# Walking through a minibinder interface on a Holliday junction resolvase

A tryptophan, with its broad indole ring, is the landmark of this site on a Burkholderiales Holliday junction resolvase. It sits on a helix, near a loop bearing proline, leucine and lysine.

Target sequence: MTLHISVPLKTGNGLNDREQAMARHRRVKSERAAVQWLLNGKPTPAGSVYALMVRVSPSSKGLDKDNLQGSLKAVRDQIATWLGRDDADGKTITWDYGQRPGKKGEWAVEIHLTETAQP

Starting 73-residue minibinder: MELSERERERYRRIFRILRSIKRELIRRGILSDREGEQFEAGVILLMAMLDNKPVNELFELYDEFEEEEEEEQ

Predicted structure:
């Protein structure tokens, strides 16, 4: 099973965002809702999963590893909620993070899910 | 987000209708509050995709218009 979706999200800059608490709460809520909607109704994989999230932004300057992971945290959390798993039965989620420059004004998170193995 | 006045009024009209439909479906018990939020988010996401705009910017605009409407009541 392989799934690819693109979510038109303007992600933040990670751990050093200067957002106020209320603005961060609204941003995280909207990011999770968009991901939830695009995953809703899709079959969840039965086995272990490789999950790649690619941050697309119009800047040629990339985020460092920690800020990249922080910028994608809301998306990762929503994928985890959709999968509804724990590791008790050997089914695992392997997370990976990428980034690429987008066109002028282009913002997105590309999500690639691959079922890697049955338990 | 930079919008022309025509674009801004288009979103205002559509979001007003969306809010009205959501509220009526909840009032009639057809949707729960949570389902109403999901319906709302789905329409806003669709508009963002069709208009080539980040969805979270449209959510911000949606909230802005809701606040304006509450002040008018």
């Amino acid at each position: 099973m392989t799934l690819h979706i693109s979510v038109p999200l303007k992600t933040g800059n990670g751990l050093n965002d200067r957002e106020q608490a209320m603005a961060r709460h609204r941003r995280v809520k909207s990011e999770r809702a968009a991901v939830q909607w695009l995953l809703n109704g899709k079959p969840t994989p039965a086995g272990s999963v490789y999950a790649l999230m690619v941050r697309v932004s119009p800047s040629s300057k990339g985020l460092d590893k920690d800020n990249l992971q922080g910028s994608l945290k809301a998306v990762r959390d929503q994928i985890a909620t959709w999968l509804g798993r724990d590791d008790a039965d050997g089914k695992t989620i392997t997370w990976d993070y990428g980034q690429r420059p987008g066109k002028k004004g282009e913002w997105a998170v590309e999500i690639h899910l691959t079922e890697t193995a049955q338990p | 987000m930079e919008l022309s006045e025509r674009e801004r009024e288009r979103y205002r009209r559509i979001f007003r209708i969306l809010r009205s439909i959501k509220r009526e479906l909840i009032r009639r018990g057809i949707l729960s509050d949570r389902e109403g939020e999901q319906f709302e988010a789905g329409v806003i996401l669709l508009m963002a995709m069709l208009d080539n705009k980040p969805v979270n910017e449209l959510f911000e605009l949606y909230d802005e218009f809701e606040e304006e409407e509450e002040e008018e009541q």

All structures and binding effects here were computed rather than measured, and may be mistaken.

At the start, Leu45 in the binder's second helix rested against target Pro8, Trp37 and Leu38, while binder residues 54 to 57 ran along the target loop. Each mutant was compared with the parent sequence, meaning the best design so far. Residues belong to the binder unless marked as the target's.

## 1. Gly42→Ser

With Gly42→Ser, predicted engagement with the target was impaired. This helix 2 glycine had grazed target Trp37, and the mutant could not be placed reliably. Even a small side chain may have crowded the indole.

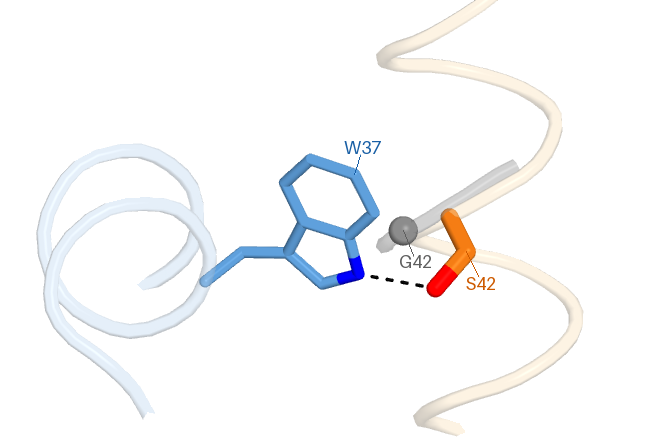
Gly42→Ser beside target Trp37, with the old side chain gray, the new one orange and target residues blue. In every panel, a dashed line is a polar contact in that particular model; the text goes by what most predictions agree on, which may be fewer bonds.

## 2. Leu45→Val, Met49→Ile, Glu57→Gln

According to the prediction, the Leu45→Val, Met49→Ile, Glu57→Gln mutant bound about as well as the parent sequence, which was retained. The shorter Val45 kept target Trp37, lost target Pro8 and Leu38, and gained target Ala34. Ile49 only brushed the target, and Gln57 lost the salt bridge to target Lys10. New packing, including Val55 against target Ala34, perhaps compensated.

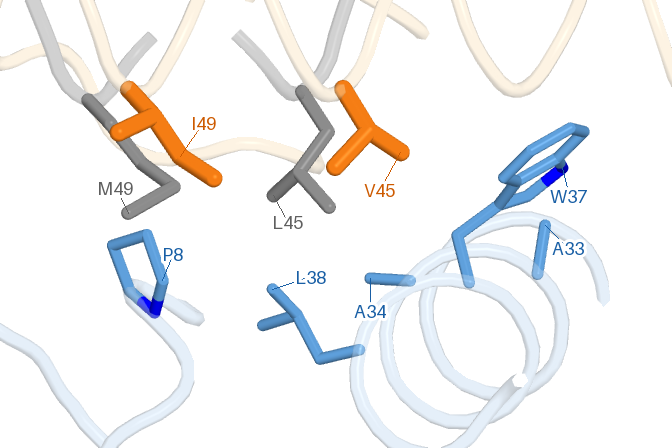
Leu45→Val and Met49→Ile with target Pro8, Ala34, Trp37 and Leu38.

## 3. Ile30→Leu, Gly42→Leu, Asn56→Glu

Relative to the parent sequence, Ile30→Leu, Gly42→Leu and Asn56→Glu made a far poorer predicted binder, with no dependable pose. Loop residue Ile30 had made no steady contact, whereas Asn56 in helix 3 had hydrogen-bonded to the backbone of target Lys10. Disturbing that bond or adding bulk at position 42 could have been responsible.

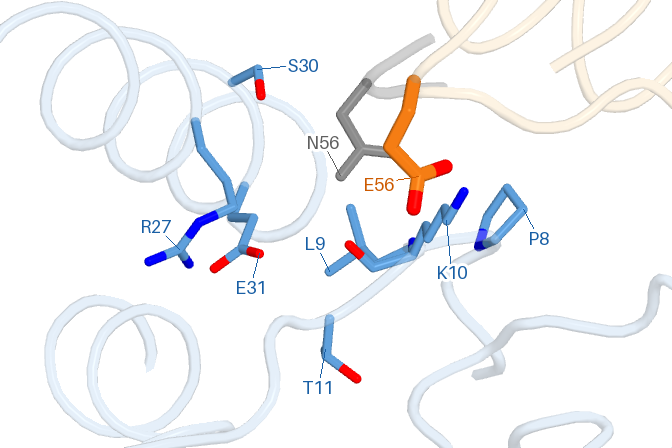
Asn56→Glu, laid onto the earlier design's pose, near target Lys10 and Glu31.

## 4. Gln38→Phe

When the binder took on Gln38→Phe, its predicted engagement was greatly enhanced. In helix 2, glutamine had only skimmed target Gln36 and Trp37. Phenylalanine packed against both, and its backbone hydrogen-bonded to the tryptophan. A flat, nonpolar ring plausibly suited the indole better than a flexible amide.

Nearby, Glu37 gained a salt bridge to target Lys29, Leu45 reached target Ala34, and Met49 reached target Leu38. This mutant became the parent sequence.

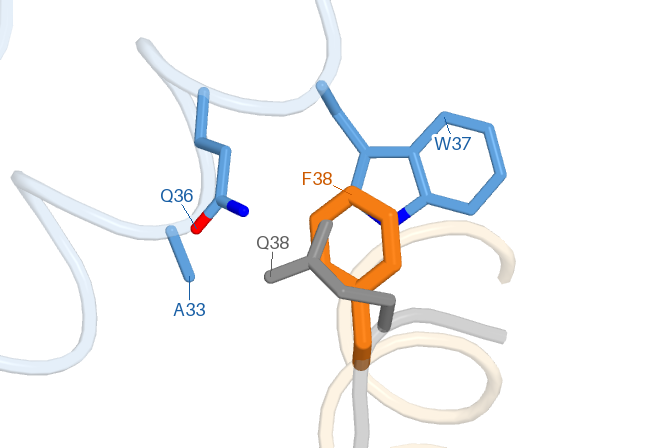
Gln38→Phe with target Ala33, Gln36 and Trp37.

## 5. Ala41→Phe, Pro54→Lys, Asn56→Leu

The Ala41→Phe, Pro54→Lys, Asn56→Leu mutant was predicted to bind far worse. It had no trustworthy pose, and each change offered a possible cause. Phenylalanine added bulk where Ala41 had brushed target Ala33 and Trp37, lysine brought positive charge where Pro54 had touched target Lys10, and leucine's side chain could not hydrogen-bond.

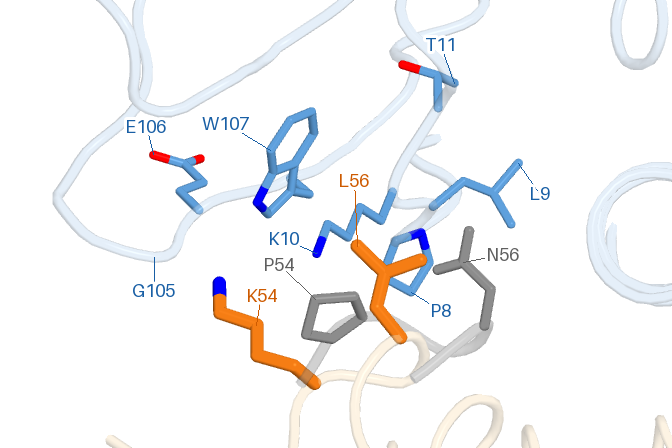
Asn56→Leu and Pro54→Lys near target Leu9, Lys10 and Trp107.

## 6. Phe38→Val, Val55→Lys, Asn56→Leu

Together, Phe38→Val, Val55→Lys and Asn56→Leu made a much poorer predicted binder than the parent sequence. The mutant lacked the ring beside target Trp37, the nonpolar valine against target Leu9 and the amide bonded to target Lys10. Weakening the helix and loop contacts at once may explain why no convincing pose emerged.

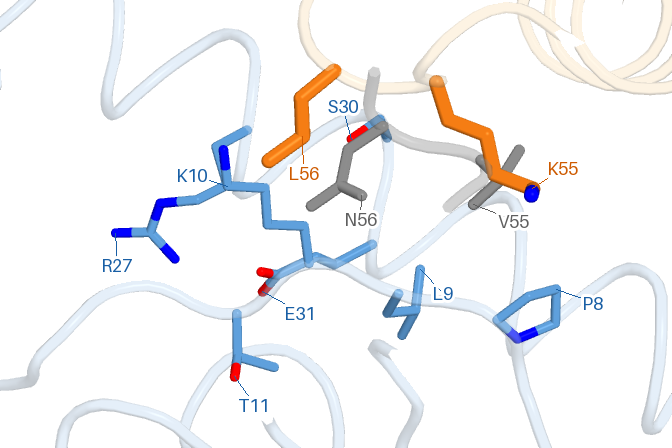
Asn56→Leu and Val55→Lys beside target Pro8, Leu9 and Lys10.

## 7. Glu2→Asp, Phe38→Gln, Glu40→Gln

With Glu2→Asp, Phe38→Gln and Glu40→Gln, modelled engagement was impaired. Positions 2 and 40 had no steady contacts before or after. Gln38 kept the backbone hydrogen bond to target Trp37 but lost the ring's packing, the likeliest cause. Glu37 also parted from target Lys29, and Met49 from target Leu38.

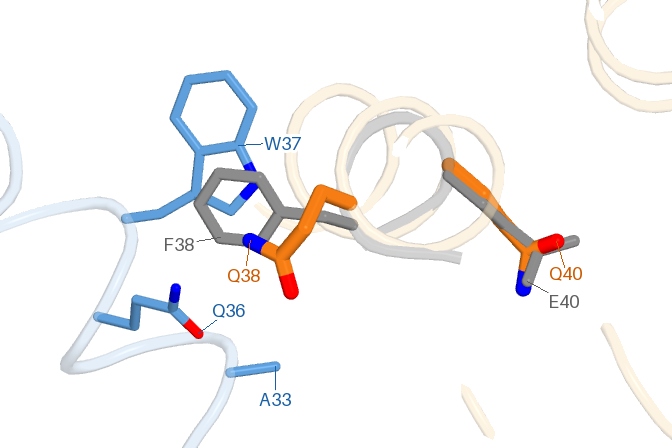
Phe38→Gln and Glu40→Gln with target Gln36 and Trp37.

## 8. Arg34→Glu, Phe38→Gln, Phe59→Tyr

According to the prediction, the Arg34→Glu, Phe38→Gln, Phe59→Tyr mutant bound worse than the parent sequence. Position 34 still made no lasting contact, and Tyr59 leaned on target Ser30 as phenylalanine had. Gln38 gained a hydrogen bond to target Gln36, which apparently could not replace aromatic packing.

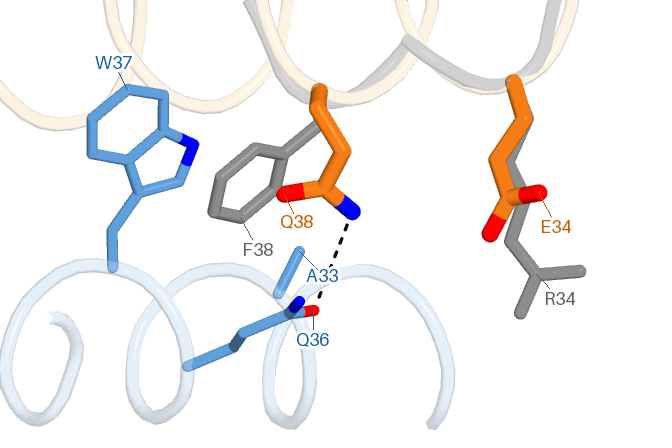
Phe38→Gln and Arg34→Glu with target Gln36 and Trp37.

## 9. Arg13→Glu, Phe59→Asn, Glu70→Ala

Relative to the parent sequence, Arg13→Glu, Phe59→Asn and Glu70→Ala made a better predicted binder, and all three were carried forward. In helix 3, Asn59 replaced packing against target Ser30 with a hydrogen bond, a natural pairing of amide and hydroxyl. Positions 13 and 70 had no steady contacts, but their charge changes could also have contributed.

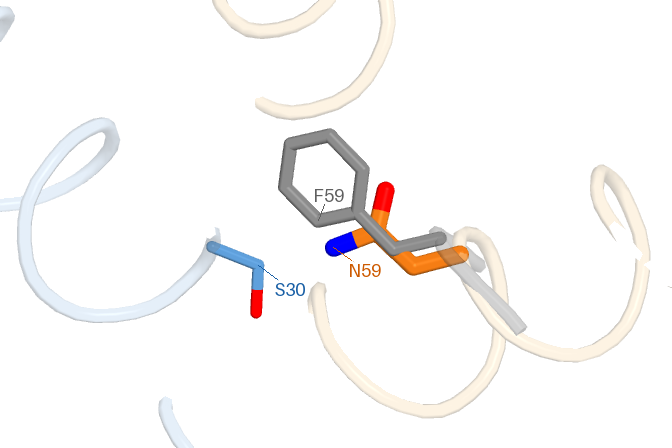
Phe59→Asn beside target Ser30.

## 10. Glu37→Leu, Phe38→Leu, Phe39→Leu

When the binder took on Glu37→Leu, Phe38→Leu and Phe39→Leu, predicted engagement was severely impaired. Leu37 could not pair with target Lys29. Leu38 held target Trp37 but lost target Gln36, suggesting that it covered less surface than the ring. Position 39 still only grazed the tryptophan. Further away, Asn56 left target Leu9, and Glu57 lost its salt bridge.

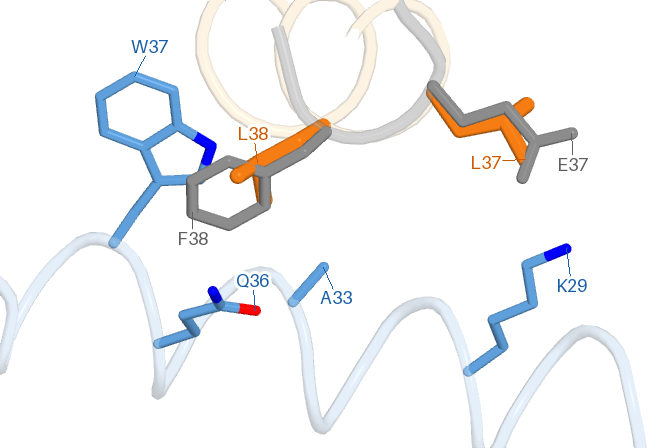
Phe38→Leu and Glu37→Leu with target Lys29, Gln36 and Trp37.

## 11. Glu37→Asp

The Glu37→Asp mutant was predicted to bind much like the parent sequence and was not kept. The shorter acid still formed the salt bridge to target Lys29, although Met49 lost its packing against target Pro8.

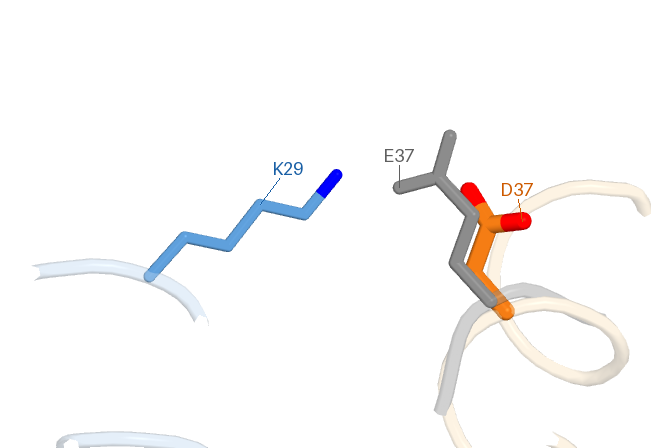
Glu37→Asp beside target Lys29.

## 12. Glu37→Asp, Asn56→Asp, Glu57→Arg

Combining Glu37→Asp, Asn56→Asp and Glu57→Arg made a far poorer predicted binder. Asp56 kept the hydrogen bond to target Lys10's backbone but brought negative charge close to target Glu31. Arg57 lost the salt bridge to target Lys10, and Asp37 the one to target Lys29. Since Asp37 alone had been tolerated, mismatched charges at 56 and 57 seemed the likelier cause.

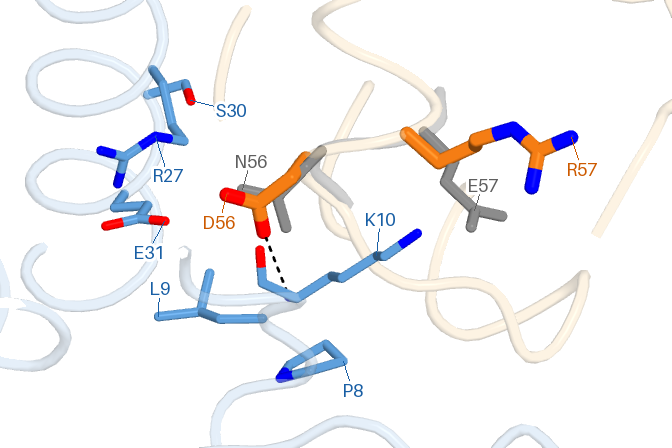
Asn56→Asp and Glu57→Arg near target Lys10 and Glu31.

## 13. Met47→Ile, Lys53→Tyr, Pro54→Ala

With Met47→Ile, Lys53→Tyr and Pro54→Ala, predicted engagement was enhanced, and all three entered the parent sequence. In the binder's loop, Ala54 nestled against target Leu9 and Lys10, whereas proline had met target Lys10 and Trp107. Position 53 still skimmed target Pro8, and position 47 had no steady contact. Meanwhile, Asn56 left target Leu9 and Glu57 lost its salt bridge, so the contacts did not clearly explain the gain.

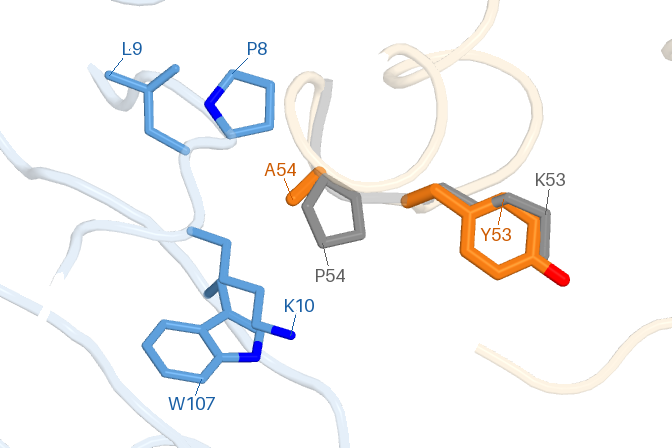
Pro54→Ala and Lys53→Tyr with target Pro8, Leu9, Lys10 and Trp107.

## 14. Leu45→Arg, Val55→Ile, Asn56→Gly

According to the prediction, the Leu45→Arg, Val55→Ile, Asn56→Gly mutant bound far worse and had no reliable pose. Leu45 had sat among target Pro8, Ala34, Trp37 and Leu38, a nonpolar patch probably hostile to arginine. Ile55 was a milder change, while Gly56 removed a side chain that had hydrogen-bonded to target Lys10 and Glu31.

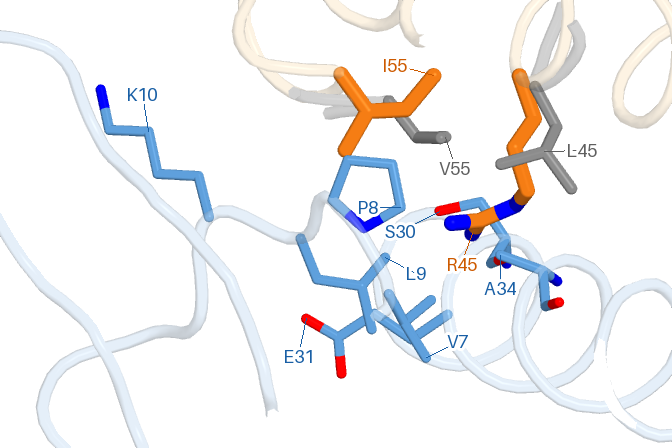
Leu45→Arg and Val55→Ile, laid onto the earlier design's pose, near target Pro8, Leu9 and Ala34.

## 15. Phe38→Ile, Tyr53→Ile, Glu57→Ser

Relative to the parent sequence, Phe38→Ile, Tyr53→Ile and Glu57→Ser made a much poorer predicted binder. Ile38 retained target Trp37 but lost target Ala33 and Gln36. Positions 53 and 57 had made only glancing contacts, so the missing ring was again the main suspect, despite a restored salt bridge between Glu37 and target Lys29.

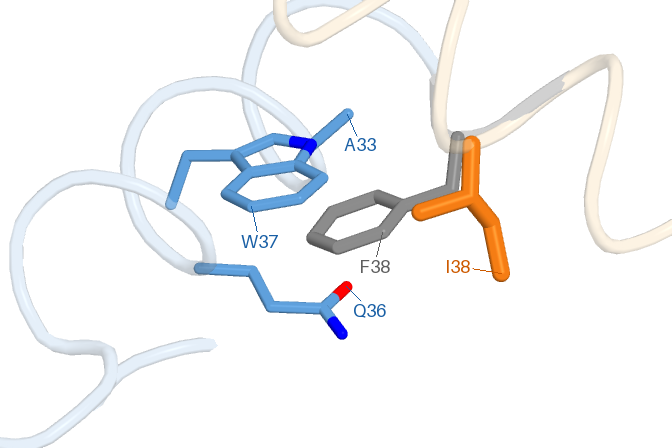
Phe38→Ile with target Ala33, Gln36 and Trp37.

## 16. Glu37→Asp

When the newer parent sequence took on Glu37→Asp, predicted engagement was roughly preserved, and the substitution was not adopted. Here Glu37 had no steady contact, whereas Asp37 paired with target Lys29. The salt bridge seemed to add little, perhaps because water competes well for exposed charges.

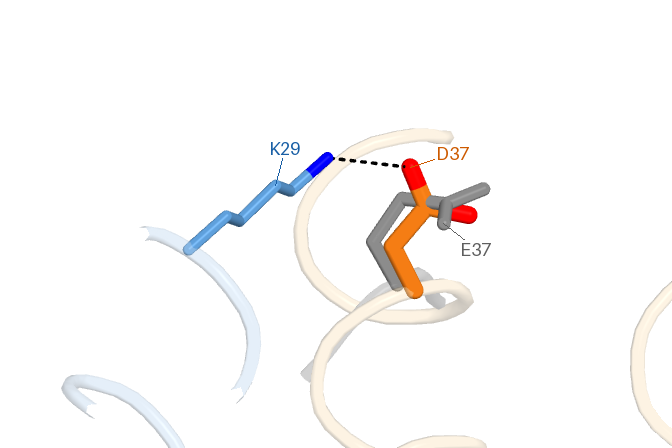
Glu37→Asp near target Lys29.

## 17. Gly42→Phe, Asn59→Asp, Asp63→Gln

The Gly42→Phe, Asn59→Asp, Asp63→Gln mutant was predicted to bind far worse. Phe42 pressed against target Trp37 while Leu45 lost that contact, suggesting competition for space. In helix 3, Asp59 lost the hydrogen bond to target Ser30, and neutral Gln63 touched target Arg26 without the former salt bridge.

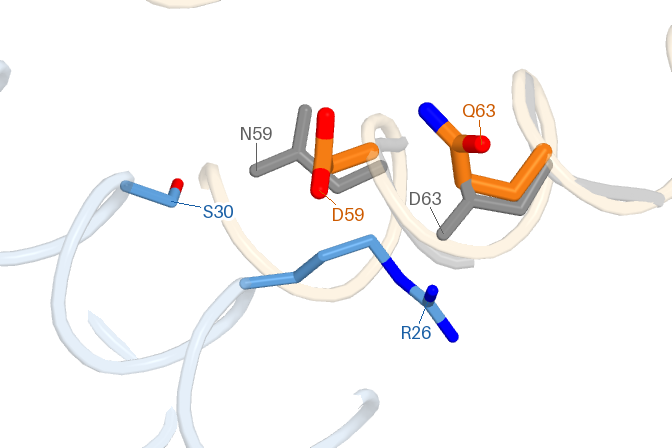
Asn59→Asp and Asp63→Gln with target Arg26 and Ser30.

## 18. Met49→Trp, Val55→Met, Asp63→Glu

Together, Met49→Trp, Val55→Met and Asp63→Glu made a far poorer predicted binder. Met55 kept the backbone bond to target Pro8 and reached target Ala34, and Glu63 still paired with target Arg26. Trp49 lost light contacts with target Pro8 and Leu38, and Phe38 lost target Ala33. These modest changes did not readily explain so large a drop.

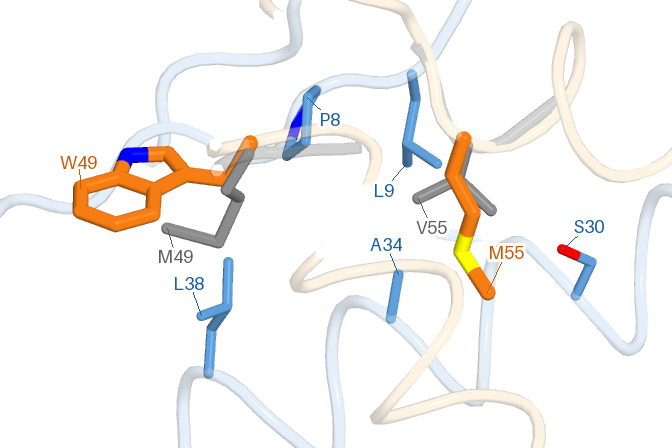
Val55→Met and Met49→Trp with target Pro8, Ala34 and Leu38.

## What this target wants from a binder

The best design was mutant 13, predicted to bind far better than the start. It carried Arg13→Glu, Gln38→Phe, Met47→Ile, Lys53→Tyr, Pro54→Ala, Phe59→Asn and Glu70→Ala.

Final sequence: MELSERERERYREIFRILRSIKRELIRRGILSDREGEFFEAGVILLIAMLDNYAVNELNELYDEFEEEEAEEQ

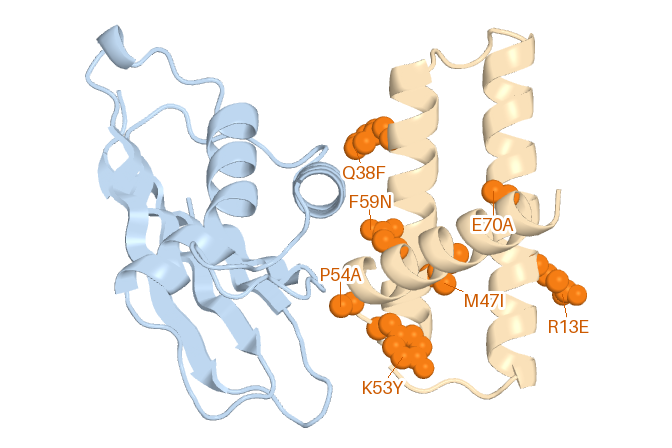
The final complex, with the target pale blue, the binder pale orange and side chains that differ from the start as orange spheres.

The predictions favored nonpolar packing around target Trp37: an aromatic ring at binder position 38, the only gain traced to a single substitution, an aliphatic side chain at 45, and glycine at 42. Along the target loop, they favored a design with small Ala54, Val55 bonded through its backbone to target Pro8, and a neutral amide at 56 reaching target Lys10 and Glu31. Asn59 supplied a polar partner for target Ser30, and Asp63 an acid for target Arg26.

The predictions argued against adding a side chain at 42 or replacing Phe38 with glutamine or an aliphatic residue. Mutants with a charge at 45, a replacement for Asn56, or larger side chains at 49 and 55 also fared badly, though these changes were only tested alongside others.